Substitutions in a minibinder against an AHH domain-containing protein

The starting design is a 71-residue, four-helix minibinder set against a helical face and the C-terminal tail of an AHH domain-containing protein from Gammaproteobacteria. All structures and changes in binding described here are predictions, not measurements.

Target: MLSANRGPKLSNTCDHHIVPWFDDKSAACSRSRLRLAAWGIDIDHEANGVWLPRFRCHIPHDGIPTKVAHSQTHTMVYYLNVDSLLRDTIAEGLGRTGIIDTLREVGEMLHDGDFPVNRLI

Starting design: SDEAAEEFEKLIEERAEFRKKARAELGDDASIKEVSKLLSKNPEFKKLLKRMIKAAPGLSEKEKIEALLRM

The two are predicted to dock like this:
């Protein structure tokens, strides 16, 4: 079970998969899932999760400073950002630990409202 | 098409070089956020990202227009 957040689960949130466990329409998502599998990282690994407000109407959220709800992450731009960052990590030879660190950083950026879902990075 | 996919892969490699250079300038422990903030001010990087959007497989013309407008 995913949990990048500590403490009790806040209202109006969901456990967001940074790399989605299901999406049959995006090669970027498929590549990211294959990268996690290749390095022995379960899709439900705690680093691949972050609590986000479920819908746009839950923002601003009392406990999570994000500007992006879970429902707003279903964009090709978001998938490409994640795919590209994992690719960079692997190309730099940072290994499994590097991939976990990348996921944690993406999760922190999502939580803090700093990870773009409509702008490439 | 095969040509578009090859162009996109070359652009991804160019992006990786920009990000690597930015990390070298900021220090090897620079965060993704810090690197992205530095690169957001680089007009050549912005031009590269626009080319990536235009070449991206799996984006409709409407999605490309919307992504370009948000840059």
């Amino acid at each position: 079970m995913l949990s990048a957040n500590r403490g009790p689960k806040l209202s109006n949130t969901c456990d967001h998969h940074i790399v989605p466990w299901f999406d049959d329409k995006s090669a970027a998502c498929s590549r990211s899932r294959l990268r996690l599998a290749a390095w022995g990282i379960d899709i439900d690994h705690e680093a691949n999760g972050v609590w986000l407000p479920r819908f746009r109407c839950h923002i601003p959220h009392d406990g999570i400073p994000t500007k992006v709800a879970h429902s707003q992450t279903h964009t090709m731009v978001y998938y490409l950002n994640v795919d590209s960052l994992l690719r960079d990590t692997i190309a730099e030879g940072l290994g499994r630990t590097g991939i976990i660190d990348t996921l944690r950083e993406v999760g922190e950026m999502l939580h803090d409202g700093d990870f773009p879902v409509n702008r490439l990075i | 098409s095969d040509e578009a996919a090859e162009e996109f892969e070359k652009l991804i490699e160019e992006r990786a070089e920009f990000r690597k250079k930015a990390r070298a300038e900021l220090g090897d422990d620079a965060s993704i956020k810090e690197v992205s903030k530095l690169l957001s001010k680089n007009p050549e990087f912005k031009k590269l990202l626009k080319r990536m959007i235009k070449a991206a497989p799996g984006l409709s013309e409407k999605e490309k227009i919307e992504a370009l407008l948000r840059m």

Binder helix 1 forms salt bridges with target Arg87, Asp88 and Glu92. Helix 2 rests against target Leu85, Glu105, Met109 and Asp114, while helices 3 and 4 meet the tail at Asn118, Leu120 and Ile121. Each mutant is made from and compared with the reference, the best design so far. Substitutions always refer to the binder.

1. L59M. Leu59, in the loop after helix 3, packs against target Met76. The predicted outcome is a gain of affinity. Met59 keeps the same partner, and its longer, flexible side chain may fit a little more comfortably, though the contacts show no clear cause. This mutant becomes the reference.

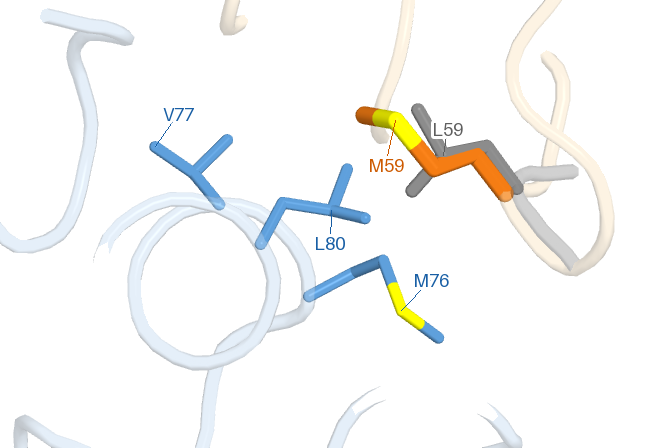
L59M beside target Met76, Val77 and Leu80, with the old side chain gray, the new one orange and target residues blue. Only one of the repeated predictions is pictured each time, with dashes for its possible hydrogen bonds; the description keeps to bonds found in a majority of the models.

2. I12K+R15Q+A16Q. In helix 1, Ile12 packs on target Arg87, Arg15 bonds to target Asp88 and the Ile121 backbone, and Ala16 grazes Asp88. Predicted binding moves upward. Lys12 still packs on Arg87, despite a like charge nearby in target Arg31. Gln15 makes only light contact and Gln16 packs on Asp88. Binder Arg19, already paired with Asp88, gains hydrogen bonds to target Ser84 and the Ile121 backbone. Removing Arg15 may free this site for Arg19, but no substitution is isolated. All three are carried forward.

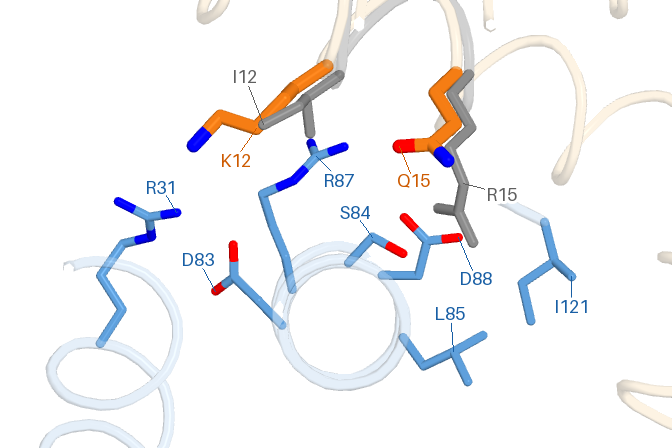
R15Q and I12K near target Arg31, Ser84, Arg87, Asp88 and Ile121.

3. R19K+I32E+M59L. Arg19 holds its new network, Ile32 in helix 2 packs on target Leu85, Glu105 and Met109, and Met59 meets target Met76. With these substitutions, the binder is expected to bind far worse. No reliable pose emerges. Lysine lacks arginine's spread of hydrogen-bond donors, and glutamate would put a negative charge in a largely nonpolar patch beside Glu105; either could be responsible. The reference stands.

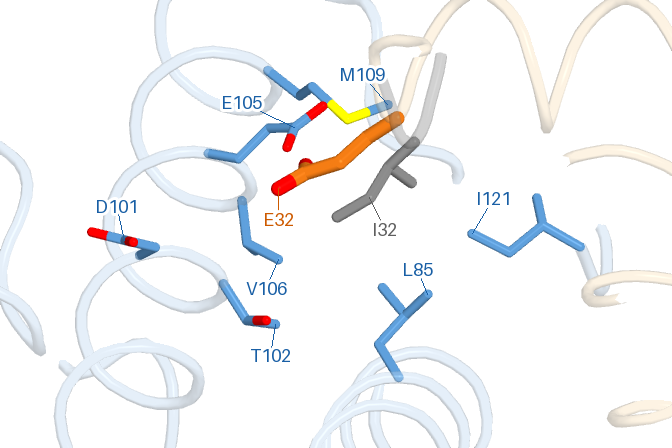
I32E laid onto the earlier pose, among target Leu85, Glu105, Val106 and Met109.

4. S36K. Ser36, in helix 2, only brushes target Arg119 and Ile121. The substitution probably makes little difference to binding. Lys36 packs on target Pro116 and Ile121, and the backbone of binder Lys33 gains a hydrogen bond to target Glu105. Repulsion between Lys36 and Arg119 may cancel these gains. Ser36 stays.

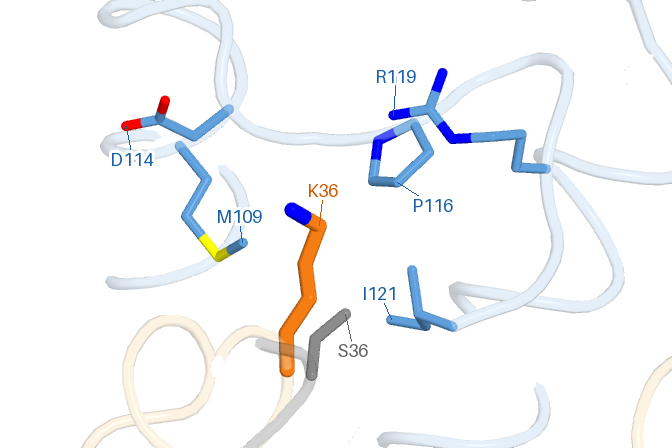
S36K near target Pro116, Arg119 and Ile121.

5. F8R+R19P+K33L. Phe8 packs on target Leu80, Arg19 links target Ser84, Asp88 and Ile121, and Lys33 lies on target Met109 while pairing with Asp114. Predicted binding is greatly weakened relative to the reference. The mutant cannot be placed with confidence. It gives up aromatic packing and salt bridges together, and proline is likely to disrupt helix 1, so the blame cannot be divided. None is kept.

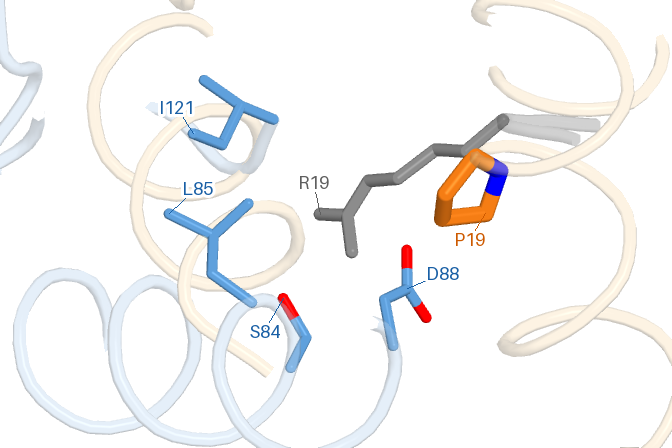
R19P laid onto the earlier pose, facing target Ser84, Leu85, Asp88 and Ile121.

6. F45R. Phe45, in helix 3, packs on the target's last residue, Ile121. The predicted outcome is a large loss of affinity. Arg45 hydrogen-bonds to the Ile121 backbone, but that bond apparently cannot replace a broad nonpolar ring against the isoleucine side chain. Phe45 is retained.

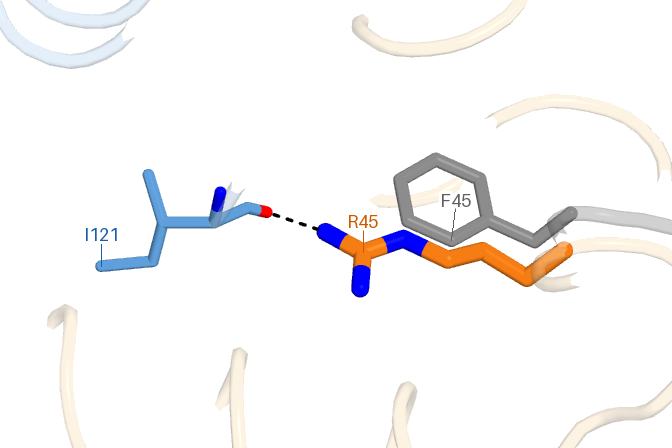
F45R beside target Ile121.

7. R23K. Arg23, in helix 1, forms a salt bridge with target Glu92. The direction of predicted binding is steeply downward. The binder adopts another pose, in which Lys23 has no lasting target contact. Charge is conserved, which suggests that arginine's reach and forked guanidinium group matter here. The reference is unchanged.

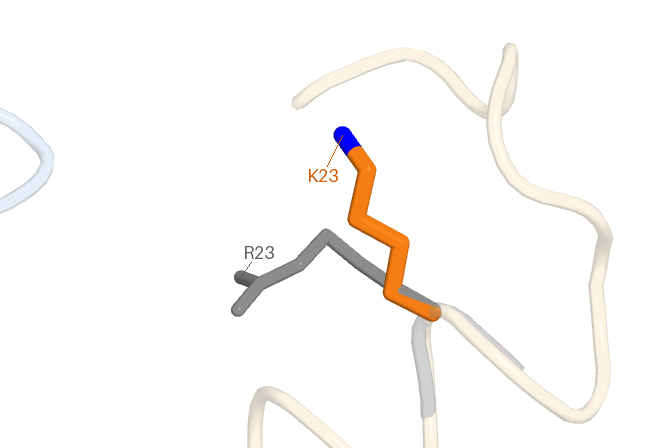
R23K with the old binder laid onto the new pose, and no target residue close enough to draw.

8. Q16K+R19M+F45M. Gln16 packs on target Asp88, Arg19 bonds to that residue and to target Ser84 and Ile121, and Phe45 covers Ile121. If these substitutions are made, the binder is predicted to bind worse. It shifts to a different patch, with Lys16 pairing with target Asp24, Met19 on target Trp21 and Phe22, and Met45 out of steady contact. These new contacts seem a poor exchange for the original site. The mutant is dropped.

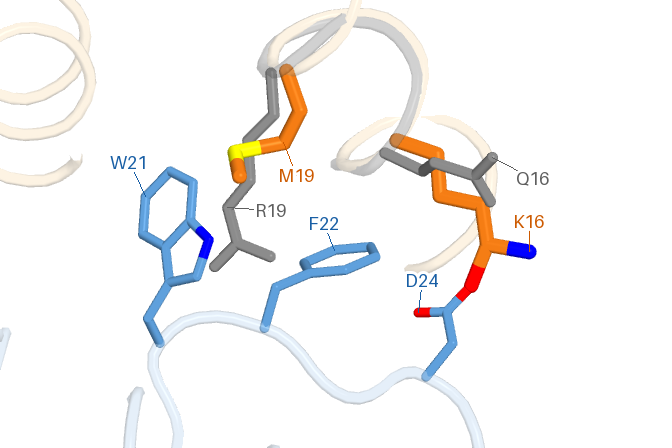
R19M and Q16K near target Trp21, Phe22 and Asp24, with the old binder laid onto the new pose.

9. F45V+A67F+R70G. Phe45 rests on target Ile121; in helix 4, Ala67 grazes target Val77 and Arg70 packs on target Asn118. The combination probably impairs binding severely. Phe67 reaches target Val77, Asn118 and Arg119, but Val45 and Gly70 lose hold of the target. The added ring evidently does not offset those losses, and glycine may also loosen the helix. The reference stands.

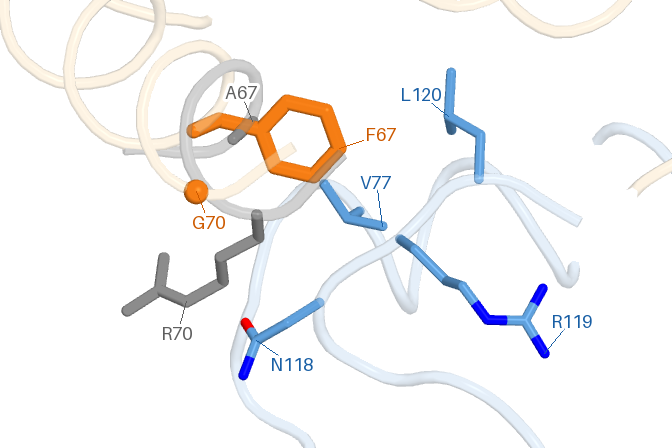
A67F and R70G near target Val77, Asn118, Arg119 and Leu120.

10. L49I+M59L. Leu49, in helix 3, packs on target Leu120 and Ile121, and Met59 on target Met76. Predicted binding is essentially unchanged relative to the reference. Leu59 still meets Met76 and Ile49 keeps Leu120, though both Ile49 and Phe45 slip off Ile121. The contacts do not explain why this costs so little, and any advantage of Met59 is not evident in this pairing. Leu49 and Met59 stay.

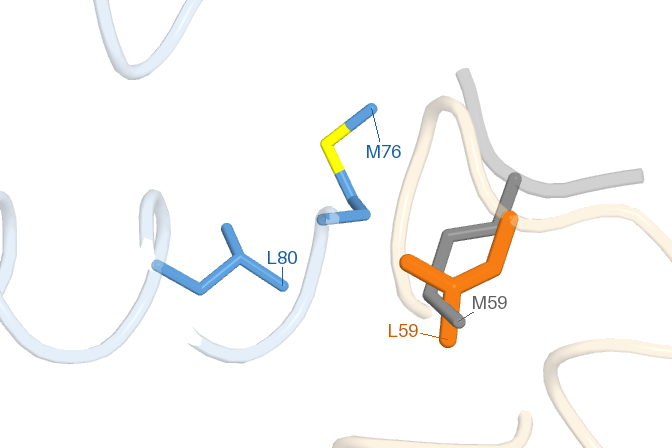
M59L beside target Met76 and Leu80.

11. K12W+R23N. Lys12 packs on target Arg87 near Arg31, and Arg23 pairs with target Glu92. The predicted outcome is a large loss of affinity. No dependable pose is found. Short, neutral asparagine cannot make the salt bridge, consistent with the sensitivity seen in mutant 7, and tryptophan may also crowd its site. Neither is kept.

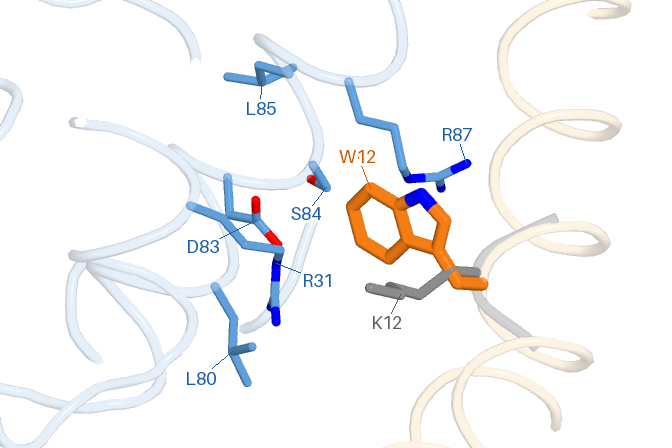
K12W laid onto the earlier pose, near target Arg31, Leu80, Asp83 and Arg87.

12. K12R+R19H+I32L. Lys12 lies on target Arg87, Arg19 ties together target Ser84, Asp88 and Ile121, and Ile32 sits on target Leu85, Glu105 and Met109. Predicted binding moves sharply downward. Arg12 pairs with target Asp83 but sits close to target Arg31, Arg35 and Arg87. His19 retains only the Ile121 backbone bond, while Leu32 keeps the old contacts and adds Ile121. The broken network at position 19 and the charge crowding are the likelier causes. The reference holds.

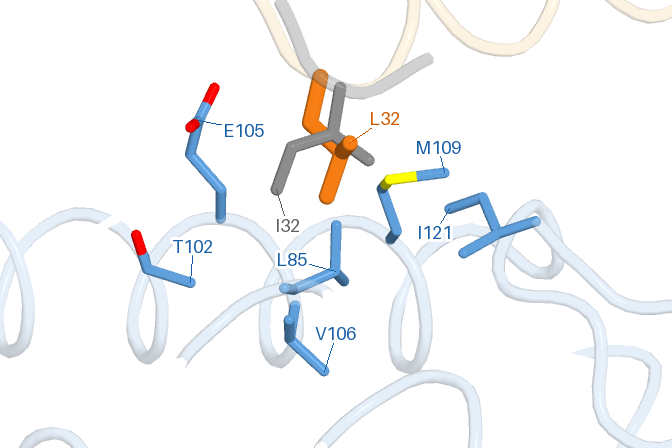
I32L among target Leu85, Glu105, Met109 and Ile121.

13. F45L+A56S+R70Q. Phe45 packs on target Ile121, loop residue Ala56 lightly touches target Leu80, and Arg70 lies against target Asn118. With these changes, the binder is expected to bind much worse. Its placement is too uncertain to read contacts from. Loss of the Phe45 ring would fit earlier mutants, but the other substitutions may contribute. All three are discarded.

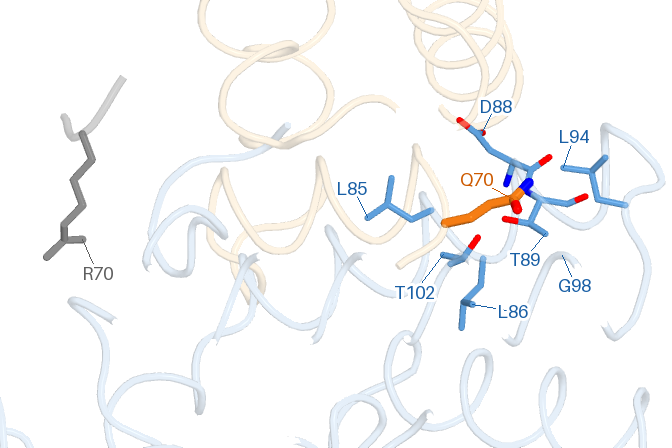
R70Q laid onto the earlier pose, with target Leu85, Leu86, Asp88 and Thr89 among the residues drawn.

14. A30P. Ala30, in the loop before helix 2, has no steady contact with the target. The substitution probably impairs binding. Pro30 makes no steady contact either, yet the pose changes. The contacts offer no explanation; proline may constrain the loop that positions binder Ile32 and Lys33. Ala30 stays.

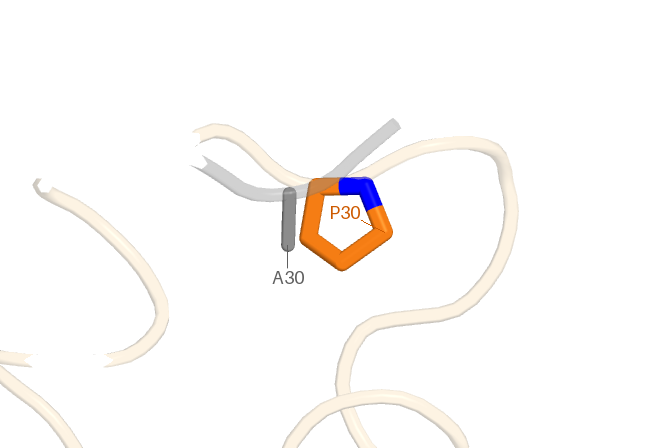
A30P with the old binder laid onto the new pose, and no target residue near enough to show.

15. E13Q+M71Q. Glu13, in helix 1, barely reaches target Arg87, and Met71, the binder's last residue, has no stable target contact. Predicted binding is improved relative to the reference. Gln13 remains marginal, whereas Gln71 packs on target Arg119 and Leu120 and hydrogen-bonds to the Leu120 backbone. An amide suits exposed loop backbone, making Gln71 the more plausible source, though it is not tested alone. This mutant becomes the reference.

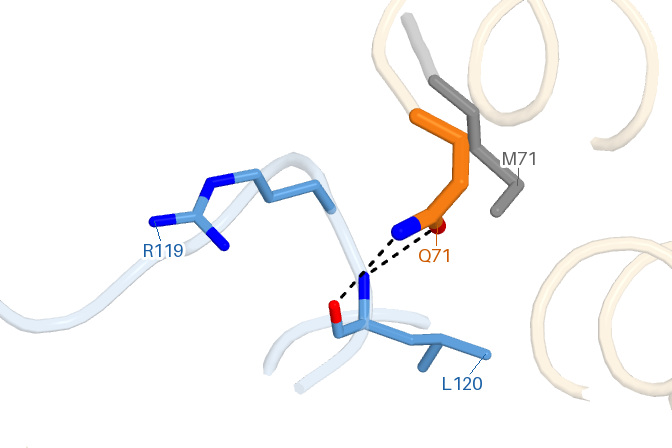
M71Q beside target Arg119 and Leu120.

16. R19L. Arg19 forms a salt bridge with target Asp88 and hydrogen bonds to target Ser84 and the Ile121 backbone. The predicted outcome is a large loss of affinity. The binder moves, and Leu19 settles on target Trp21 and Phe22, as methionine did in mutant 8. Leucine can make none of the polar bonds, and this lone substitution points to Arg19 as an anchor for the pose. Arg19 is retained.

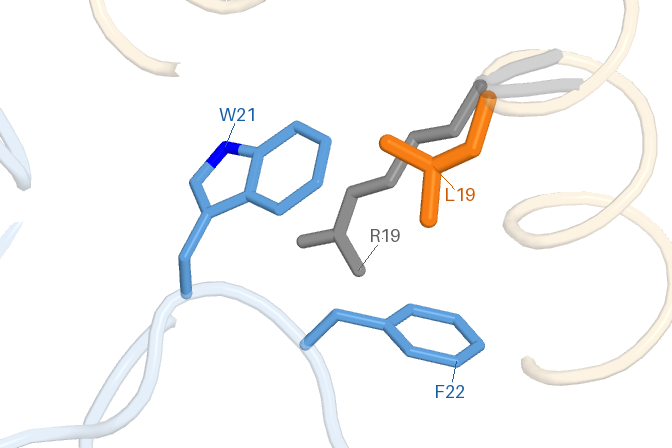
R19L near target Trp21 and Phe22, with the old binder laid onto the new pose.

17. F45M+I53V. In helix 3, Phe45 packs on target Ile121 and Ile53 on target Leu120. The direction of predicted binding is downward. Met45 meets Leu120 in place of Ile121, and the shorter Val53 loses steady contact. Both changes plausibly thin the nonpolar cover over the target's tail. The reference stands.

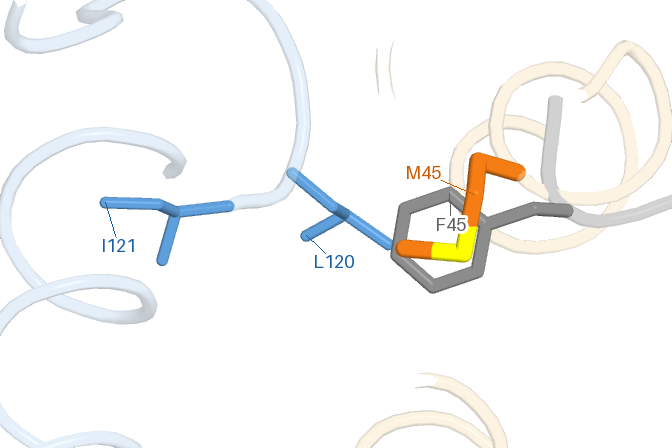
F45M near target Leu120 and Ile121, with the old binder laid onto the new pose.

The best design is mutant 15, carrying I12K+E13Q+R15Q+A16Q+L59M+M71Q. Its interface is modelled with confidence, and it is predicted to bind far better than the starting design.

Final design: SDEAAEEFEKLKQEQQEFRKKARAELGDDASIKEVSKLLSKNPEFKKLLKRMIKAAPGMSEKEKIEALLRQ

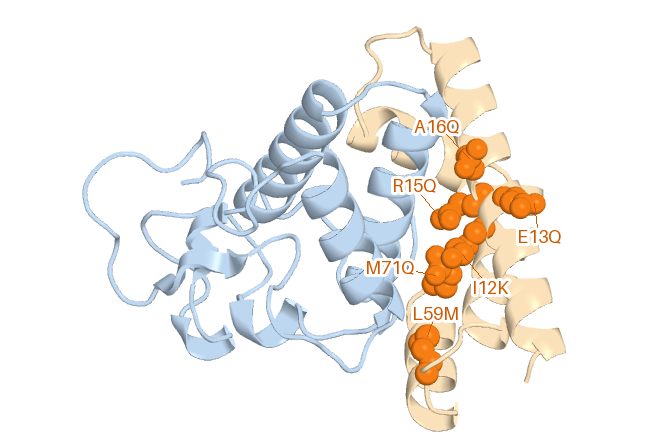
The final complex, with the target pale blue, the binder pale orange and side chains that differ from the start as orange spheres.

The predictions favor arginines at binder positions 19 and 23, facing the target's acidic helix surface. In the final design, Arg19 joins target Ser84, Asp88 and the Ile121 backbone, and Arg23 pairs with target Asp88 and Glu92. Every mutant replacing either is predicted to bind worse, even with lysine.

They also favor nonpolar cover for target Leu120 and Ile121, supplied by an aromatic Phe45 with aliphatic Leu49 and Ile53; isoleucine appears tolerable at 49. Glutamine at 71 adds a backbone hydrogen bond beside the Arg70 contact with target Asn118. On weaker evidence, the design does well to keep hydrophobic side chains at 8, 32 and 59, against target Leu80, Leu85 and Met109, and Met76 respectively, with Lys33 reaching target Asp114.

The changes to avoid are losing either anchoring arginine, putting a smaller or charged residue at 45, and placing proline in the loop before helix 2. Extra contacts near target Arg31, Arg87 or Arg119 show no predicted gain by themselves when they bring like charges together.